Side-chain replacements in a minibinder directed at a DUF6314 protein

The target was a DUF6314 domain-containing protein from Rhodospirillales, and the sequence used may represent a single domain of it.

Target sequence: MKELSKASAFPVYNLLSYLQGNWALTRKVSDLRLNIPGFLRGTIEITRQPEKGGRHVLAYREEGELQFGEYKEKVFRHYQFYFPVAHSALVLFSDGKIFHKLDLRTGFFKVEHLCKEDLYRGSFCVESSNAWLSEWKVSGPSKKLILENHCQRLK

The site lay mainly on β-strands, where hydrophobic and aromatic residues such as Val29, Leu66, Phe68, Tyr71, Val75 and Phe76 mingled with charged ones such as Arg27, Glu73 and Arg77. The binder was a helical miniprotein of 75 residues that met this surface chiefly through helix 3, helix 4 and the loop between them.

Starting binder sequence: NEALDNVEIDLSKITLEEMIELFEEVIEEEVGGKLSEEESKRKLREGRQLARQIHNLRPAIGKISLRRVFKALLK

Predicted complex (target, then binder):
């Protein structure tokens, strides 16, 4: 797997316009405690929603099939992207709590999020006008995971 | 009930204990009284192991139809 690199990043100044649309998603899941690989193949739909507080909102809707061990199951993930300013987003969970910020003006962005005892360290890299990557390293008392996502724009 | 099998559960909003309780409900519904005591103990251990695995994969999984997964284990 190719590691994220700031040197190959593609700047994004209009983040809302870049994200909006449909994406093919692949996710590689590495469970470093149990050495059980997981693979997800699916789609992401990012659509405009009614404005909130006079600001733009996008809905992120992911669905796909995750294979881990002998199991292959449908999985789903939802976020909202709230744009308090034109060039960056606040990424929210379905219940409205803050997950992280996102700003891709340099084409690269790192974030951290503490969820109870688990630390999520994320990296985002824009490869082109039509592709972006993200990596999450999740560590806590009982888990150590690496998630590698590739998103390719669909027409 | 196939409608319940399609209910998507947000893994960020369910504890491991609650997942295990759900599995126990599913085993009673699907095979209650049909398994020997030894078979029931084995399935319960397997279901608890699966529940732990799914719970640890919460960062990779947002929502999943847990009842469908648990029923697949009992086939």
């Amino acid at each position: 797997m190719k590691e994220l690199s700031k040197a190959s990043a593609f700047p994004v100044y209009n983040l809302l316009s870049y994200l909006q649309g449909n994406w093919a998603l692949t996710r590689k899941v590495s469970d470093l405690r149990l050495n059980i690989p997981g693979f997800l193949r699916g789609t992401i739909e990012i659509t405009r929603q009614p404005e909130k507080g006079g600001r733009h909102v996008l809905a992120y809707r992911e669905e796909g099939e995750l294979q881990f061990g002998e199991y292959k199951e449908k999985v789903f993930r939802h976020y909202q992207f709230y744009f308090p300013v034109a060039h960056s987003a606040l990424v929210l969970f379905s219940d409205g709590k803050i997950f992280h910020k996102l700003d891709l003006r340099t084409g690269f962005f790192k974030v951290e999020h503490l969820c109870k005892e688990d630390l999520y360290r994320g990296s985002f890299c824009v490869e082109s006008s039509n592709a972006w990557l993200s990596e999450w390293k999740v560590s806590g008392p009982s888990k150590k995971l690496i998630l590698e996502n590739h998103c390719q724009r669909l027409k | 009930n196939e409608a319940l099998d399609n209910v998507e559960i947000d893994l960020s909003k369910i504890t491991l204990e609650e997942m295990i309780e759900l599995f126990e409900e599913v085993i009673e519904e699907e095979v209650g009284g049909k398994l020997s005591e030894e078979e029931s103990k084995r399935k319960l251990r397997e279901g608890r192991q699966l529940a732990r695995q799914i719970h640890n994969l919460r960062p990779a999984i947002g929502k999943i139809s847990l009842r469908r997964v648990f029923k697949a284990l009992l086939k």

None of the binders was made or assayed, and all structures and outcomes were computed. Each design was built from and compared with the template, meaning the best design up to that point.

With N56L and I61Q in the sequence, predicted affinity fell sharply, and no reliable binding pose emerged. The binder's Asn56, in helix 3, had only grazed the target, whereas its Ile61 had packed against target Leu66 and Val75. A polar amide would plausibly suit that hydrophobic patch poorly, although the two replacements were not examined separately.

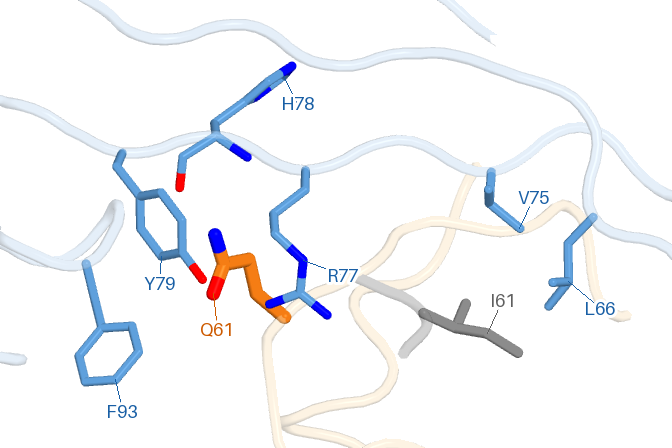
I61Q, overlaid on the template's pose near target Leu66 and Val75, with the old side chain in gray, the new one in orange and target residues in blue. Each close-up shows one of several predicted models, with close polar atoms joined by dashes; the text goes by what most predictions agree on, which may be fewer bonds.

The L73F design was predicted to be about as able to bind as the template. Leu73, in the binder's helix 4, had scarcely reached target Tyr71. The larger phenylalanine packed against that ring, but the added contact brought no evident benefit, and the template was retained.

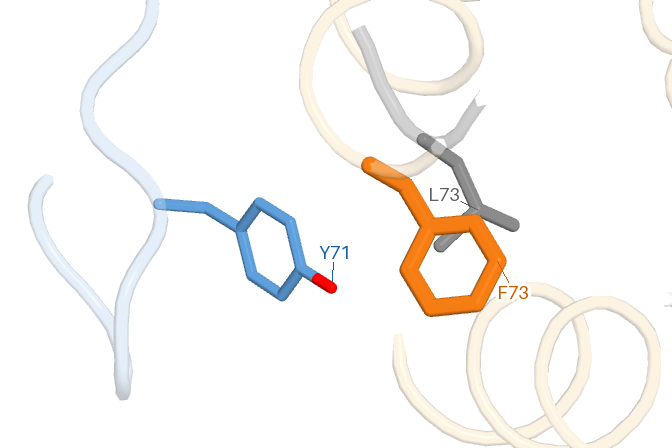
L73F beside target Tyr71.

When E8D and G62Y were introduced, the predicted result was far looser binding, with no dependable pose. Binder Glu8 had rested on target Phe76, while Gly62, in the loop after helix 3, had lightly touched target Phe76 and Arg77. Shortening the first residue or adding a bulky ring to the second could have been responsible.

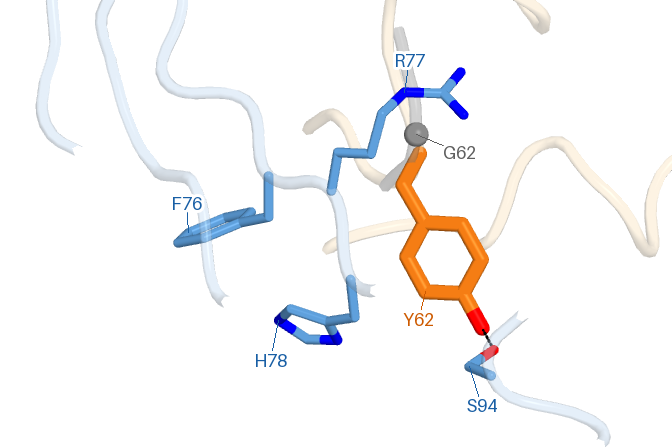
G62Y with target Phe76, Arg77, His78 and Ser94.

All told, the R68N design was expected to bind no differently. Both arginine and asparagine at this helix 4 position made only marginal contact with target Glu73, so the positive charge seemed to contribute little in this template. The replacement was not kept.

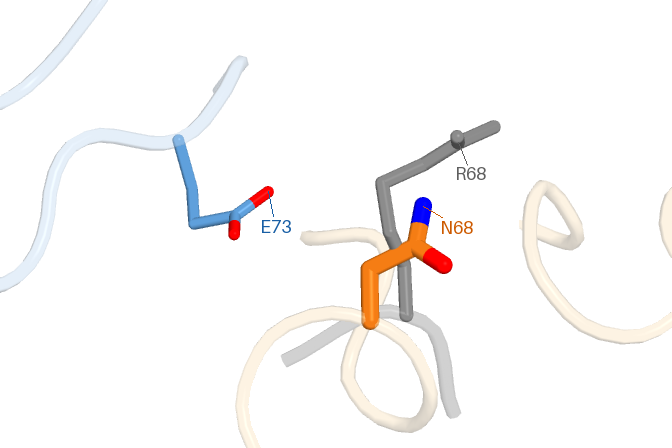
R68N near target Glu73.

Once K63E was in place, predicted affinity was higher, and this design became the template. Like the lysine before it, the binder's loop residue Glu63 hydrogen-bonded backbone to backbone with target Phe76, packed on its ring and hydrogen-bonded to target His78. Packing on His78 was lost, while binder Asn56 gained a hydrogen bond to target Ser142. That bond may have helped, as may a negative charge in the neighborhood of target Arg77.

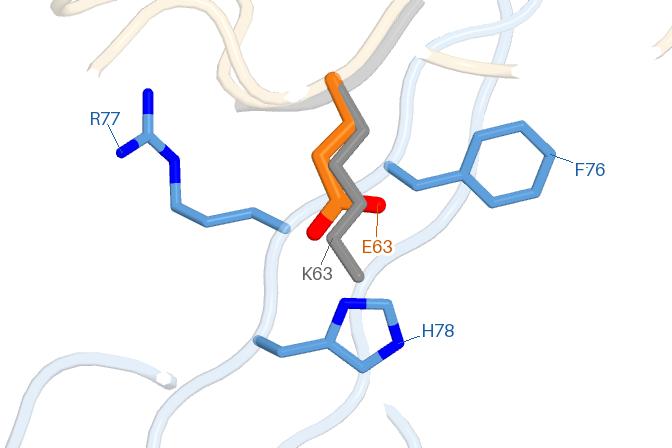
K63E alongside target Phe76, Arg77 and His78.

The design combining S36G and R58E was modelled as better able to bind, and both replacements were carried forward. Binder loop position 36 had no stable target contact in either form. In helix 3, Arg58 had formed a salt bridge with target Asp118 but lay close to the like charge of target Lys143. Glu58 kept the backbone hydrogen bond to target Arg77, formed a salt bridge with that arginine instead and hydrogen-bonded to target Tyr120. Binder Asn56 also packed on target Ser142. The charge reversal offered the likelier explanation, though it was not isolated.

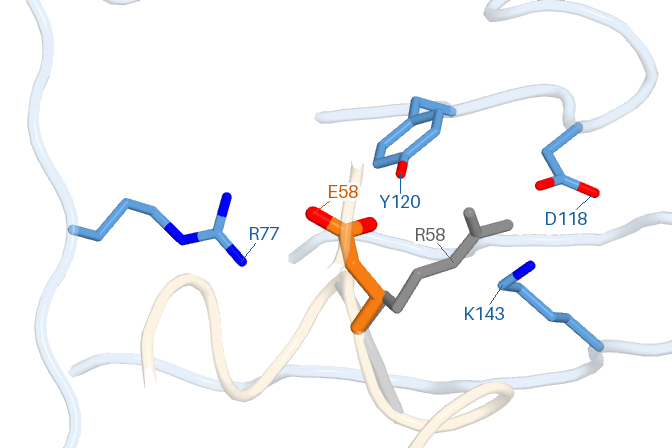
R58E among target Arg77, Asp118, Tyr120 and Lys143.

Introducing I54T, L57M and I61R gave much looser predicted binding and no credible pose. Binder Ile54 and Leu57 had both packed on target Phe68, and Ile61 on target Leu66 and Val75. A smaller polar residue, a more flexible one and a charged one thus entered the hydrophobic face of helix 3 together, and their effects could not be separated.

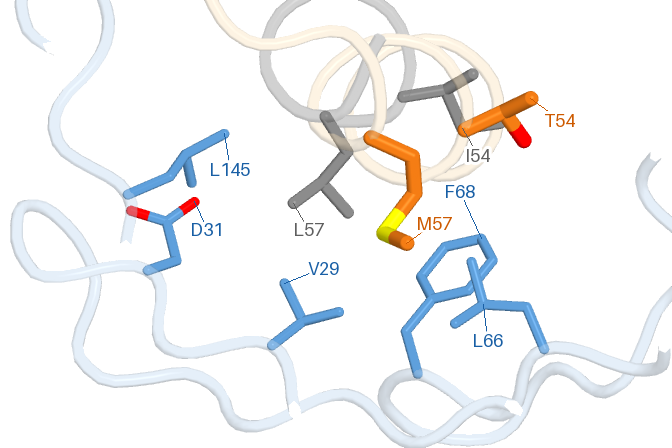
L57M and I54T, overlaid on the template's pose, with target Val29, Leu66, Phe68 and Leu145.

Overall, the G62D design was predicted to bind more weakly. Where glycine had hardly touched the target, the binder's Asp62 formed a salt bridge with Arg77 and hydrogen bonds to the backbones of Phe76 and His78, and further contacts appeared elsewhere. However, binder Asn56 lost its hydrogen bonds and packing with target Ser142. A side chain here may have shifted the binder at a cost the new contacts did not repay.

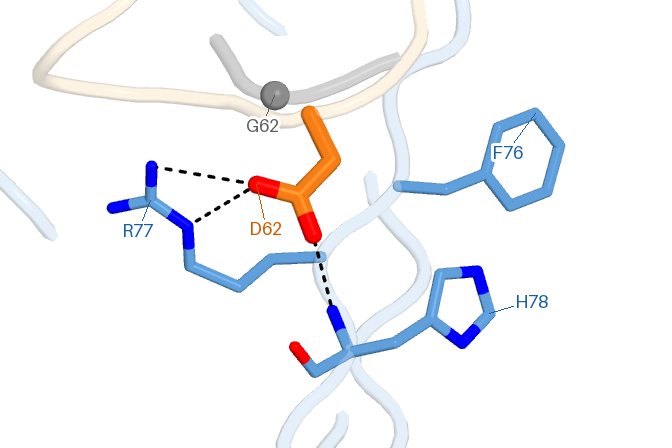
G62D next to target Phe76, Arg77 and His78.

With E58I in the sequence, computed affinity was far lower. Isoleucine preserved the backbone hydrogen bond to target Arg77 but could form neither the salt bridge with it nor the hydrogen bond to target Tyr120. Binder Ile54 also lost its packing on target Phe68. This single replacement suggested that the carboxylate of Glu58 mattered considerably.

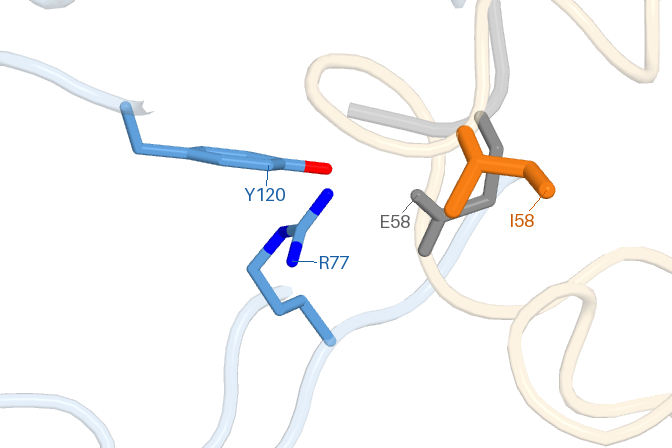
E58I with target Arg77 and Tyr120.

The E8L replacement was predicted to leave the binder about as able to bind. Leucine in this loop packed on target Phe76 as glutamate had, so a more hydrophobic partner for that ring offered no apparent advantage. The template stood.

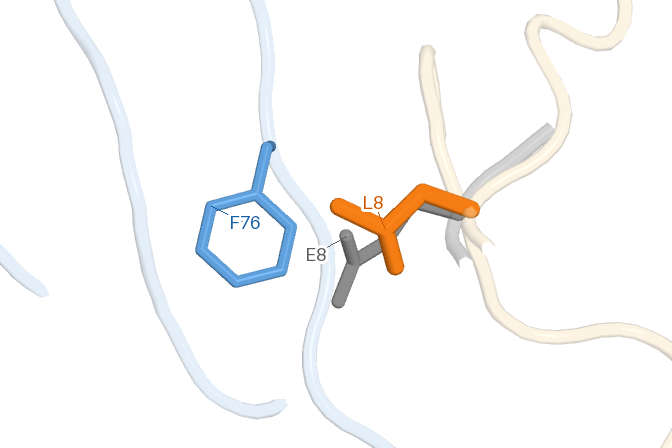
E8L against target Phe76.

When E8Q was introduced, modelled binding held steady, and the template again stayed. Glutamine has the reach of glutamate without its charge, and it too packed on target Phe76. The charge at binder position 8 therefore appeared dispensable.

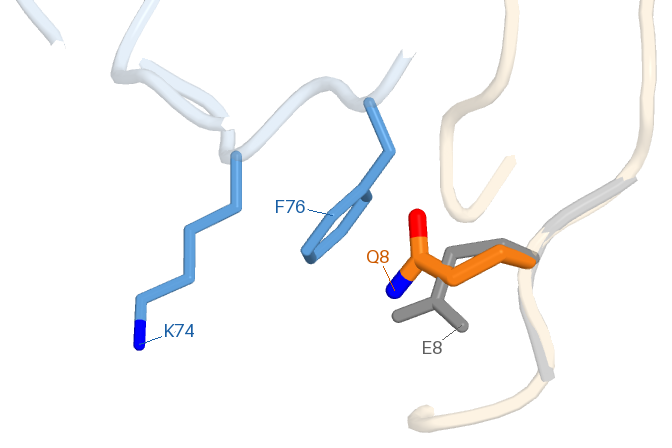
E8Q near target Lys74 and Phe76.

Taken together, E8D, H55D and A60D were predicted to weaken binding greatly, leaving no trustworthy pose. Binder Glu8 had lain on target Phe76, and His55 in helix 3 had only brushed target Lys143. Binder Ala60 had packed on target Val29 while its backbone hydrogen-bonded to target Arg27. A carboxylate forced against the valine was one plausible cause, but any of the replacements could have contributed.

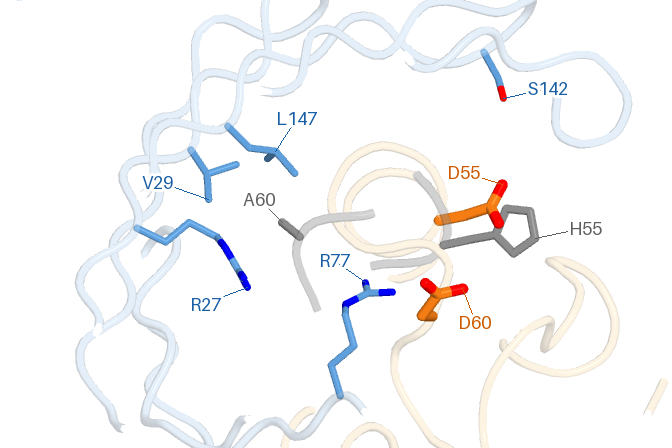
A60D and H55D, overlaid on the template's pose, with target Arg27, Val29, Arg77 and Ser142.

Once E8W was in the sequence, predicted affinity was essentially unchanged. Tryptophan retained the packing on target Phe76, extended it to target Lys74 and hydrogen-bonded to that lysine's backbone, while binder Arg68 packed on target Glu73. The contacts did not explain the absence of a gain, and the replacement was not adopted.

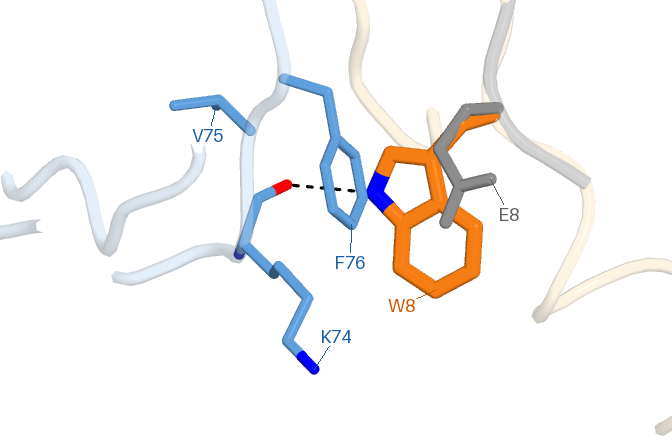
E8W beside target Lys74, Val75 and Phe76.

The design carrying L57K, A60F and I64S was modelled as far less able to bind, and it lacked a convincing pose. Binder Leu57 had packed on target Phe68, Ala60 on target Val29, and the loop residue Ile64 on target Glu73 and Val75. The added charge, the added bulk and the loss of a hydrophobic side chain could each have disrupted this packing.

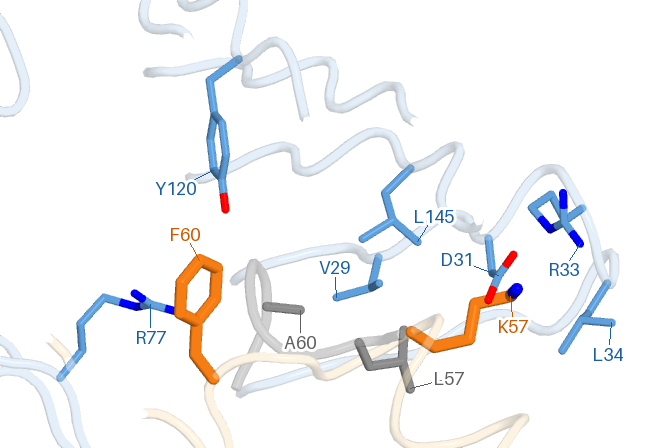
A60F and L57K, overlaid on the template's pose, with target Val29, Asp31, Arg77 and Leu145.

Introducing E8F, Q49A and A72H gave tighter predicted binding, and this design became the template. Binder Phe8 packed on target Lys74 as well as Phe76. In helix 4, His72 kept alanine's contact with target Tyr71 and also reached target Glu70. Position 49 in helix 3 had no lasting target contact before or after. Broader packing may have helped, but no replacement could be credited alone, particularly as tryptophan at position 8 had also reached Lys74 without benefit.

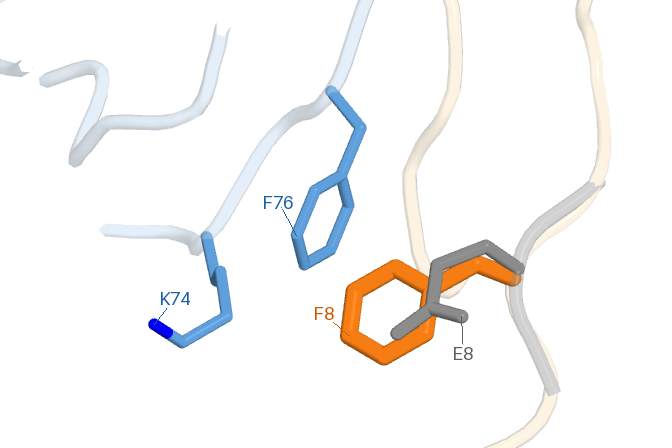
E8F with target Lys74 and Phe76.

All told, the design with L57M and E58P was expected to bind far more weakly, and no reliable pose was found. In this template, binder Leu57 only skimmed target Val29, Asp31, Phe68 and Leu145, whereas Glu58 held target Arg77 by a backbone hydrogen bond and a salt bridge. Proline removed the charge and constrained the backbone, making it the stronger suspect, although methionine was not cleared.

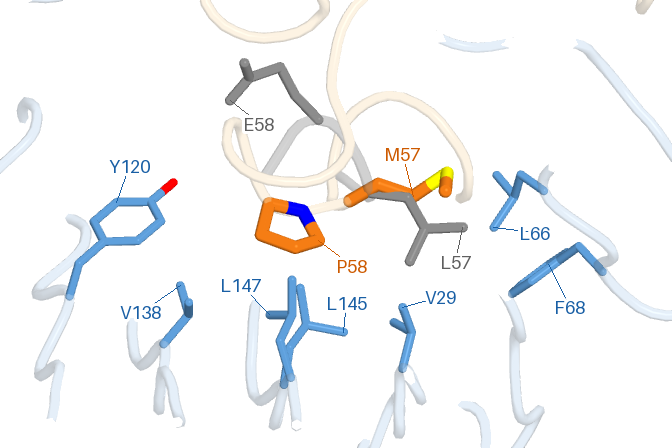
L57M and E58P with target Val29, Phe68, Tyr120 and Leu145.

With L50F in place, predicted affinity was lower. Phenylalanine in helix 3 packed on target Tyr71 as leucine had, and binder Leu57 regained its packing on target Phe68, but binder Val69 lost its hold on Tyr71. The larger ring may have crowded out its neighbor from helix 4.

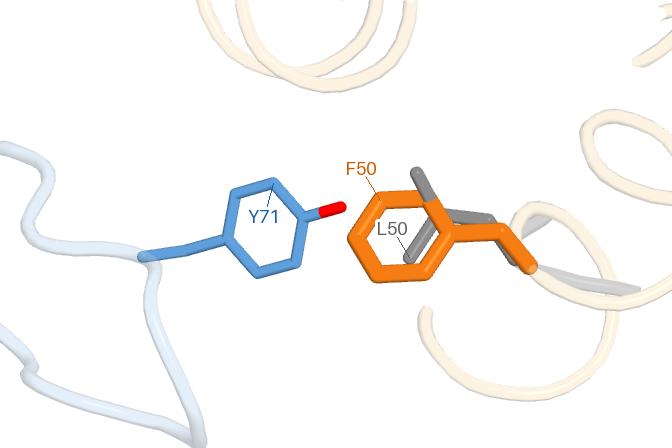
L50F against target Tyr71.

The G62Y replacement, on its own, was predicted to leave the binder far less able to bind. In place of glycine's slight contacts, Tyr62 packed on target Arg77, Tyr79 and Phe93 and hydrogen-bonded to Tyr79. Binder Glu58 regained a hydrogen bond to target Tyr120 but lost its salt bridge with Arg77, while binder Gln53 and Asn56 lost their packing on target Leu34 and Ser142, respectively. As with aspartate, a side chain here seemed to gain local contacts by disturbing helix 3.

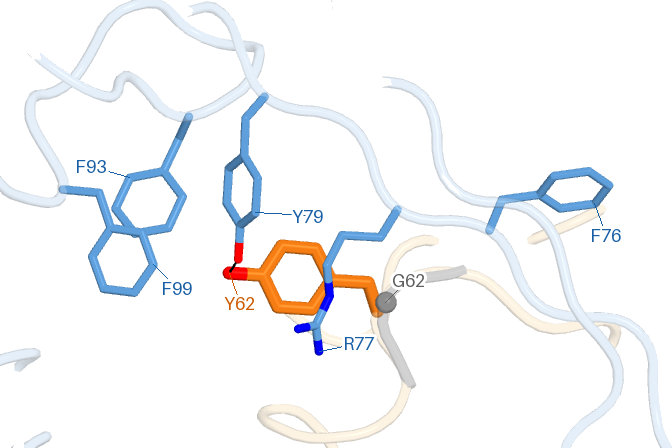
G62Y among target Phe76, Arg77, Tyr79 and Phe93.

The best design overall carried E8F, S36G, Q49A, R58E, K63E and A72H. It was predicted to bind far more strongly than the starting binder, and its interface was modelled with confidence.

Best binder sequence: NEALDNVFIDLSKITLEEMIELFEEVIEEEVGGKLGEEESKRKLREGRALARQIHNLEPAIGEISLRRVFKHLLK

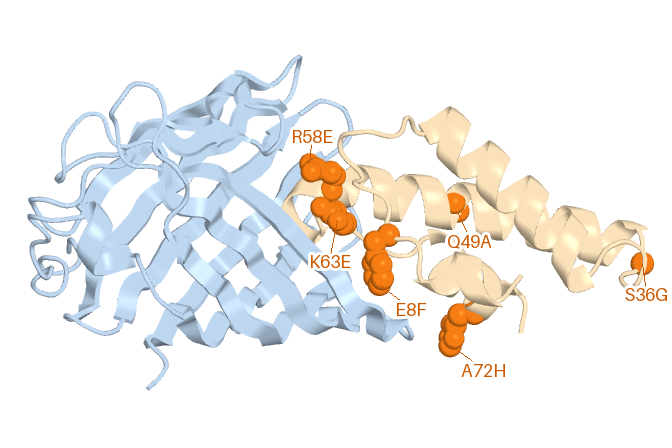
The complete complex, with the target in pale blue, the binder in pale orange and side chains differing from the start as orange spheres.

For this target, the predictions favored an interface centered on binder positions 58 to 64. They favored glutamate at 58, paired with target Arg77, glycine at 62, and glutamate over lysine at 63, where the backbone bonded to target Phe76. The best design also retained Pro59 against target Tyr120, Val138 and Leu145, the small Ala60 against Val29, and the hydrophobic Ile54, Ile61 and Ile64 over Phe68, Leu66 and Val75. Support for the alanine and isoleucines was less direct, since they were replaced only in combinations.

At the margins, the predictions favored leucine over phenylalanine at binder position 50, sharing target Tyr71 with binder Val69 and His72, and were consistent with keeping Asn56 against target Ser142. Binder position 8 accepted varied side chains, and 68 and 73 each tolerated the replacement tried. The predictions argued against removing the acid at 58, adding a side chain at 62, or bringing polar or bulky groups into the hydrophobic center, and they gave no reason to prefer a replacement merely because it added contacts.